Researcher: The target is a phosphopantetheine-binding protein from the Burkholderia cepacia complex.

Target sequence: QVREYEAPVGDTEQAIARIWAALLNIEQVGRHDNFFDLGGHSLLATQVTARIREAFEVEIPLNEIFRSQTLVKLAEAVVSIRLSNYDEQEILALTAELDSISEEELRKLIANEYDNSVDIE

Starting minibinder: SSPSTREKIRKLFEIMSLLSELEEQGLVSDELAVQIRITDSLIQRIVENDGDSDEGLEAAALVKETIKSAPSLYLASQ

This is the structural model for those sequences.
Amino acid sequence: QVREYEAPVGDTEQAIARIWAALLNIEQVGRHDNFFDLGGHSLLATQVTARIREAFEVEIPLNEIFRSQTLVKLAEAVVSIRLSNYDEQEILALTAELDSISEEELRKLIANEYDNSVDIE
Amino acid sequence: SSPSTREKIRKLFEIMSLLSELEEQGLVSDELAVQIRITDSLIQRIVENDGDSDEGLEAAALVKETIKSAPSLYLASQ
Repeated sequence: QVREYEAPVGDTEQAIARIWAALLNIEQVGRHDNFFDLGGHSLLATQVTARIREAFEVEIPLNEIFRSQTLVKLAEAVVSIRLSNYDEQEILALTAELDSISEEELRKLIANEYDNSVDIE
Repeated sequence: SSPSTREKIRKLFEIMSLLSELEEQGLVSDELAVQIRITDSLIQRIVENDGDSDEGLEAAALVKETIKSAPSLYLASQ
């Protein structure tokens, strides 16, 4: 059965889709597309890990590309590894930082942080 | 706030964004999924308002607590 195109969902899938598109010299990557079915191979997989390191500041083991062959599965692995780089003590310290800012300042930080994702008039 | 504080809050937003991506794929507990969805809804309300609406200000008051809850639930699930 031919799988209907489903666009990448979320920042990580979209970023990896752009990496795959550039490396594979294709115009469009769907979230269920398989890297190796699209023409990927070991040398390109190595380049994918390098591009992911540059984009997300995370080390993805090369074998993860072979274990997580669809865009969505690789994105899931990247998200999980990025989250694992925050240990419990760091996460608790980050949430505690909220106590040092006012609700008005938090509102402004949220508005600025998400401004690039939504046009504001 | 200080540049250090703004950077720490940005990291927290990164964590929340990553949790939202996991939730989208069904990879979190039901309890965590609820907290992520509540937090995302509150953030949406803040972003969509002009900053002067009662709804935006109310959402800002609530989001402090939900941003604390979701990472804690994630940690407990690990």

Modeller: Every structure and change in binding here is predicted rather than measured.

Researcher: What does I15W+K64H+Y74M do to the binder?

Modeller: Predicted affinity falls. Histidine hydrogen-bonds to target D99 but loses lysine's bonds to the backbone of target L98 and I101. Tryptophan adds target I91, while methionine only grazes target L83. The lost backbone bonds may matter, though no edit is isolated.

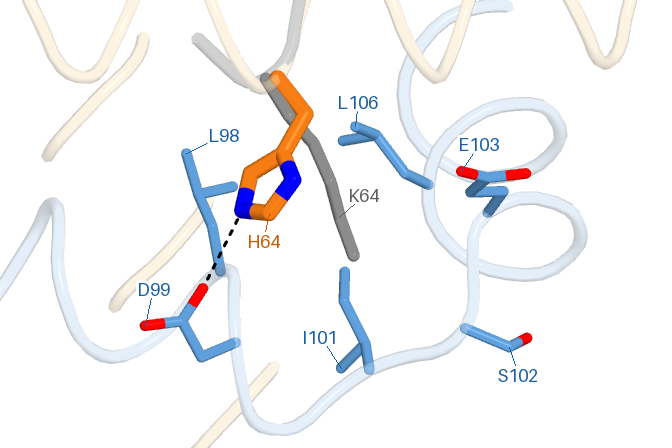
K64H near target L98, D99 and I101, with the old side chain gray, the new one orange and target residues blue. The close-ups each come from a single predicted structure, whose polar contacts are dashed; some don't hold up in repeat predictions, and the text doesn't count them.

Researcher: And F13R+L27H, again on the starting design?

Modeller: Predicted affinity holds steady, so the parent sequence stays. Arginine gives up phenylalanine's contact with target L106 but bonds to the backbone of target I110, perhaps an even trade. Histidine retains little of leucine's contact with target E76.

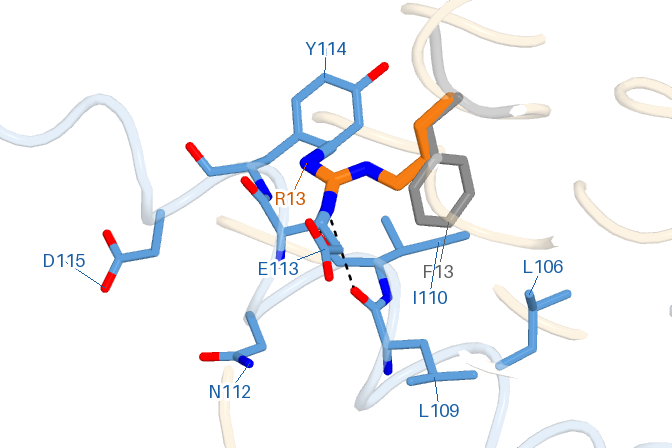
F13R beside target L106 and I110.

Researcher: How does L12V+L22R+Q25N fare?

Modeller: Predicted affinity rises, and this mutant becomes the parent sequence. Arginine preserves leucine's packing against target V79 and L83 and hydrogen-bonds to target S80. Asparagine bonds to target R31, which glutamine only brushed. These polar additions plausibly outweigh the smaller valine's loss of target T95 and L98.

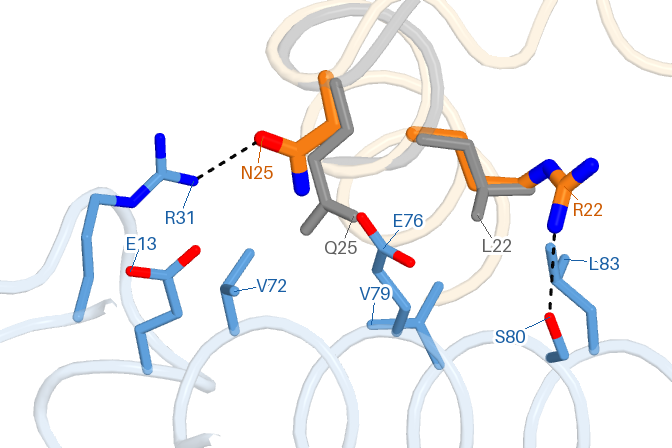
L22R+Q25N with target R31, V79, S80 and L83.

Researcher: What about I43K+D52P on that new parent sequence?

Modeller: It is less likely to bind, by the model. Lysine forms a salt bridge with target E113 but loses isoleucine's contact with target Y114. Proline just reaches target R107, where aspartate had no stable partner. The nonpolar patch around target I110 and Y114 may suit an uncharged side chain better.

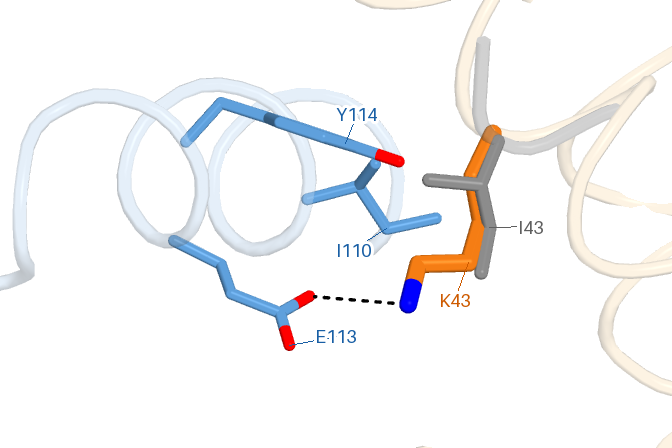
I43K among target I110, E113 and Y114.

Researcher: And K8R+I43K+D52P?

Modeller: Again predicted affinity falls. Arginine reproduces lysine's contact with target L94 and salt bridge to target E97. This time binder K43 keeps both target I110 and Y114, so losing the tyrosine contact cannot explain both mutants. A charge on that patch remains a possible shared cost.

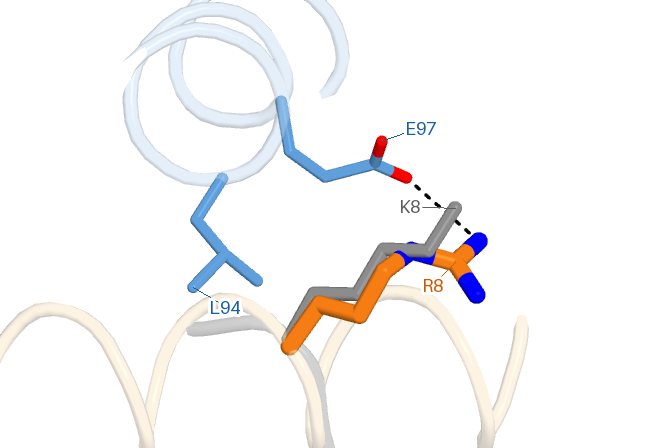
K8R next to target L94 and E97.

Researcher: What happens with R10Q+E24P+G51V?

Modeller: The model makes binding less likely. All three positions lose faint contacts, the pose shifts, and binder S1 and T5 lose hydrogen bonds to target E105 and E97. Proline may distort the first helix, or valine may strain a loop that suits glycine.

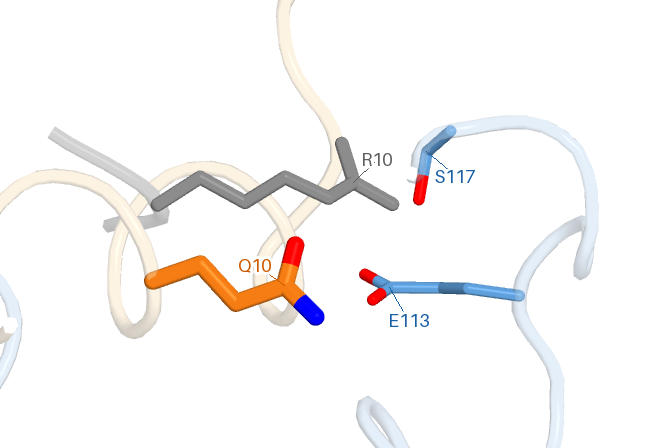
R10Q near target E113 and S117.

Researcher: How about K11R+I46V+K64I?

Modeller: Predicted affinity falls sharply. Arginine gains a salt bridge to target E90, but valine loses target R107. Binder I64 rests against target T95, L98 and D99, with no amino group to bond to the target backbone. Both histidine and isoleucine lose those bonds in poorer mutants, which suggests that binder K64 is an anchor.

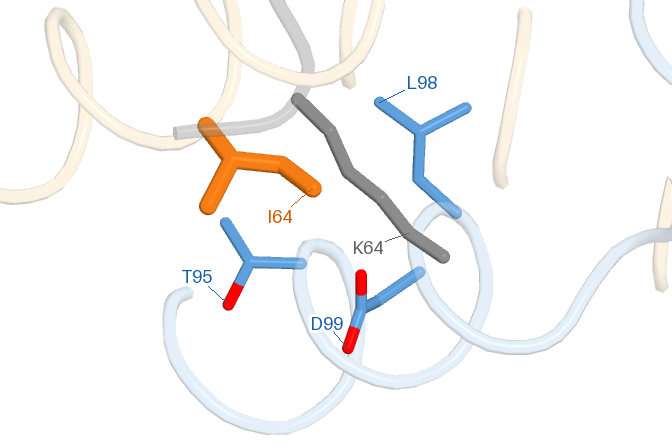
K64I with target T95, L98 and D99, the old binder laid onto the new pose.

Researcher: What does K8N+L18P+Y74F give?

Modeller: This mutant is far less likely to bind, by the model. It cannot be placed reliably, so its contacts are unknown. In the parent sequence, binder L18 lies against target V79, R82 and L83. Proline lacks the backbone hydrogen a helix needs and may disrupt this stretch, although the other edits could contribute.

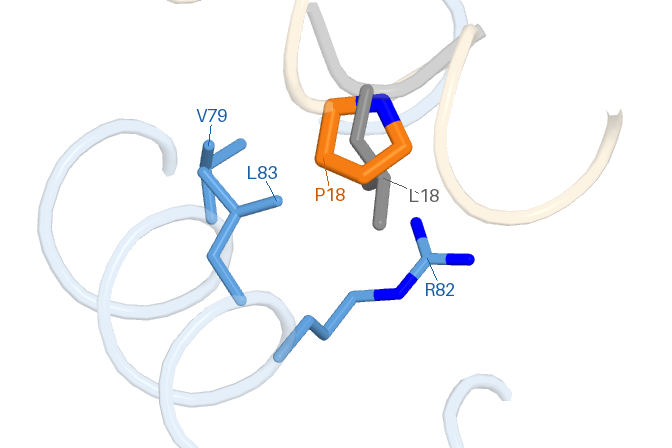
L18P with target V79, R82 and L83.

Researcher: And L57Y+A60S, in the third helix?

Modeller: Predicted affinity is about the same, and neither edit is kept. Tyrosine meets target R107 where leucine met target E104. Serine retains alanine's contact with target R107 but loses target E103. This area seems to tolerate some rearrangement.

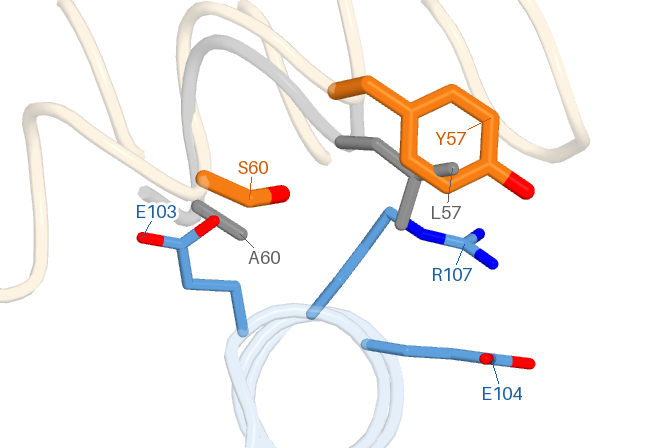
L57Y+A60S facing target E103, E104 and R107.

Researcher: What comes of D52P+P71V?

Modeller: Predicted affinity rises, and both edits enter the parent sequence. Binder V71 meets target I91, whereas the old proline met target T95. That hydrophobic pairing, or removing proline from a helix, could explain the gain. The new loop proline only skims target E104 and R107.

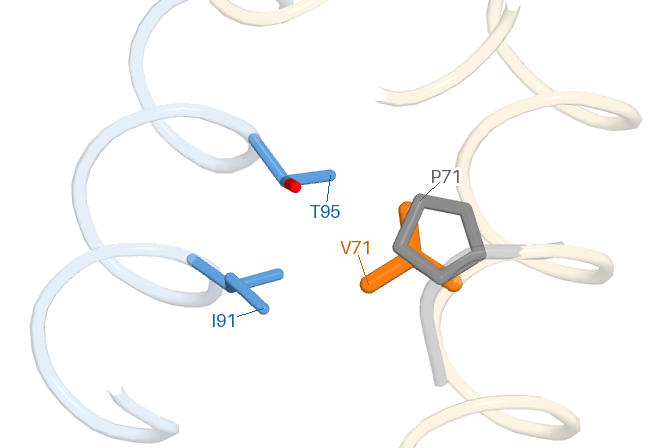
P71V alongside target I91 and T95.

Researcher: From there, what does L57R+L75I do?

Modeller: By the model, binding is about as likely as before, so the parent sequence stands. Arginine adds a salt bridge to target E104, while isoleucine keeps target E88 and L92 but loses target I91. The two effects may cancel, or both may be small.

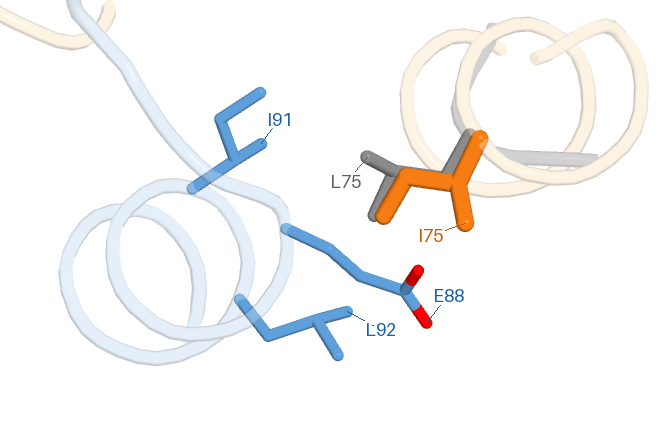
L75I near target E88, I91 and L92.

Researcher: How does V12I+L18Y compare?

Modeller: There is a large fall in predicted affinity. Isoleucine exchanges target T95 for L98. Tyrosine keeps leucine's neighbors, target V79, R82 and L83, and even hydrogen-bonds to that arginine. The contacts do not explain the fall, though the ring may be too bulky here.

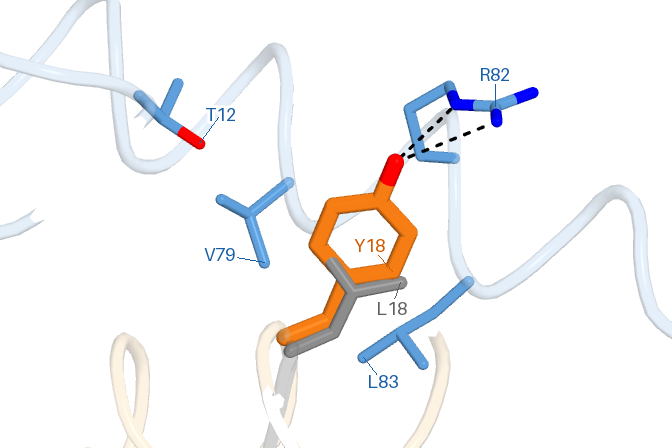
L18Y among target T12, V79, R82 and L83.

Researcher: And R6Y+I67V?

Modeller: Predicted affinity hardly moves, and the edits are left behind. Tyrosine keeps arginine's contact with target L109, reaches target I101 and hydrogen-bonds to target E105. Valine touches target L98 as isoleucine did. Losses elsewhere, including binder S1's packing against target E105, may offset the additions.

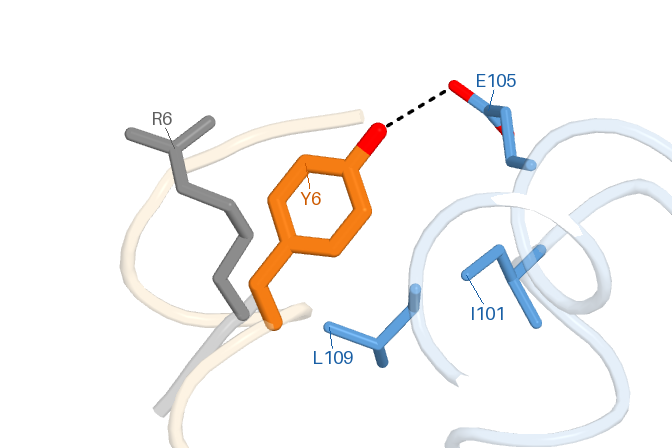
R6Y beside target I101, E105 and L109.

Researcher: What about L18Y+A60R?

Modeller: Binding becomes much less likely, by the model. Tyrosine loses target R82, and nearby binder E21 loses its bond to the backbone of target T12. Arginine leaves alanine's partners, target E103 and R107, and bonds to the backbone of target L98 and I101. Both L18Y mutants fare badly, which casts suspicion on tyrosine without isolating it.

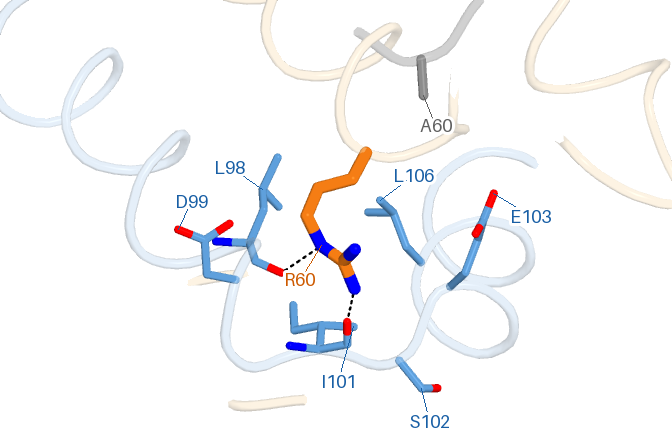
A60R with target L98, I101 and L106, the old binder laid onto the new pose.

Researcher: What is the effect of L57M+K68S?

Modeller: Predicted affinity stays level, and the parent sequence is retained. Methionine lies against target E103 and E104, like leucine. Serine gives up lysine's salt bridge to target D99, so that bridge seems dispensable, or is offset by a new one between binder K11 and target E90.

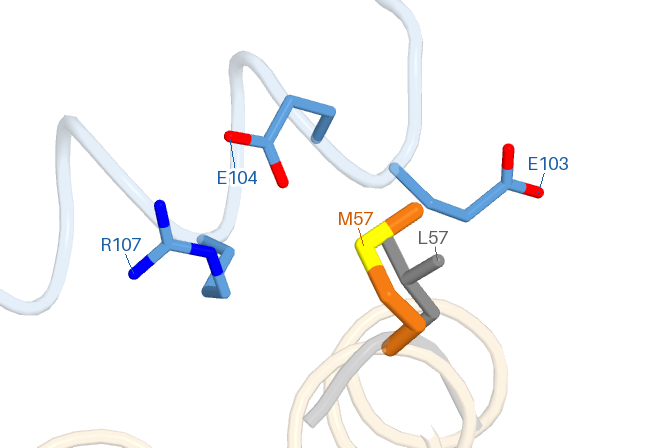
L57M facing target E103, E104 and R107.

Researcher: V12L+P52D+A61S restores two starting residues. How does it do?

Modeller: The model finds it about equally likely to bind, so nothing carries forward. Leucine regains target L98, aspartate has no lasting contact, and serine touches target E103 as alanine did. This hints that the earlier gains owe more to binder positions 22, 25 and 71 than to 12 and 52.

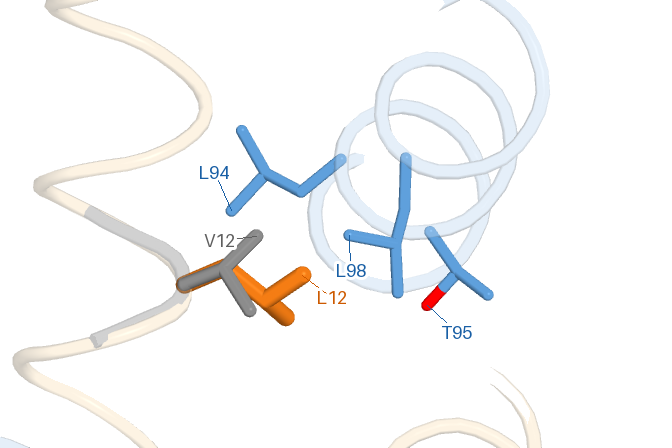
V12L next to target L94, T95 and L98.

Researcher: And E21M+L57Q+Y74L?

Modeller: Predicted affinity falls. Methionine still touches target V79 but loses glutamate's hydrogen bonds to the side chain and backbone of target T12. Glutamine loosens contact with target E103 and E104. Leucine scarcely reaches target I91, whereas tyrosine spanned target L83 and I91. Since binder position 57 tolerates other replacements, the edits at 21 and 74 seem likelier causes.

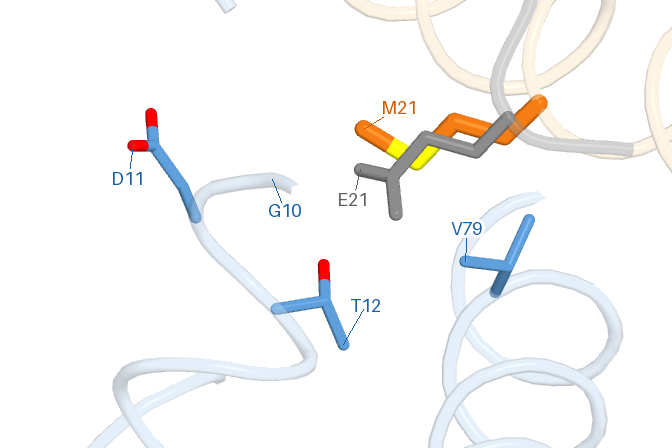
E21M near target T12 and V79.

Researcher: How does I46L+G51Q turn out?

Modeller: Predicted affinity is essentially unchanged, and neither edit is adopted. Leucine covers target R107 and I110 like isoleucine, and glutamine, like glycine, only brushes target R107. Preserving hydrophobic bulk at binder position 46 may be enough.

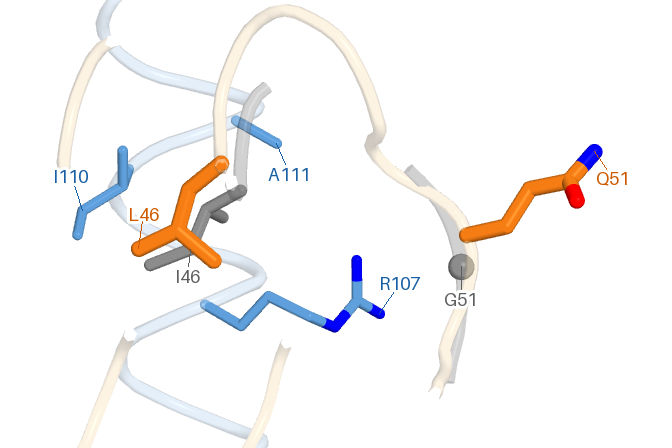
I46L+G51Q with target R107, I110 and A111.

Researcher: Which design is best overall?

Modeller: The predictions favor the starting design with L12V+L22R+Q25N+D52P+P71V, whose interface is modelled with confidence.

Final sequence: SSPSTREKIRKVFEIMSLLSEREENGLVSDELAVQIRITDSLIQRIVENDGPSDEGLEAAALVKETIKSAVSLYLASQ

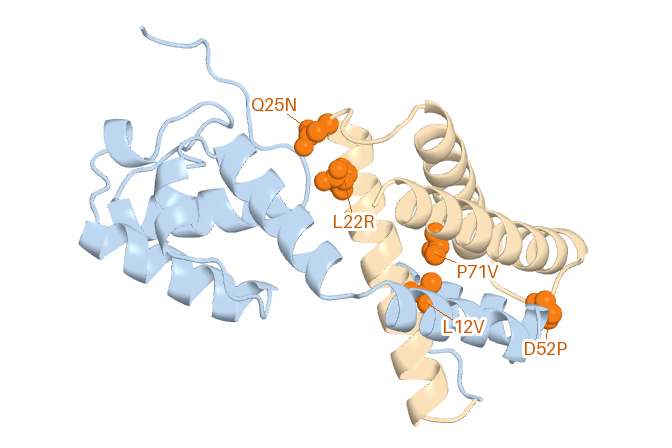
The final complex, with the target pale blue, the binder pale orange and side chains that differ from the start as orange spheres.

Researcher: So what does this target want from a binder?

Modeller: The predictions favor hydrophobic packing along its helices, held by well-placed hydrogen bonds, though grouped edits make each preference an inference. For packing, they favor binder L18 against target V79 and L83, an uncharged residue such as binder I43 against target I110 and Y114, and binder V71 and aromatic Y74 around target I91.

For polar contacts, they favor binder K64 donating bonds to the backbone of target L98 and I101, binder E21 accepting them from target T12, and binder N25 meeting target R31. Binder R22 lays its long side chain across target V79 and L83, although its bond to target S80 is absent from the final model.

Binder positions 12 and 57 appear permissive, and extra salt bridges do not reliably raise predicted affinity. The predictions disfavor mutants with proline within the binder's first helix, tyrosine at 18, lysine at 43, or side chains at 21 and 64 that give up their bonds to the target backbone.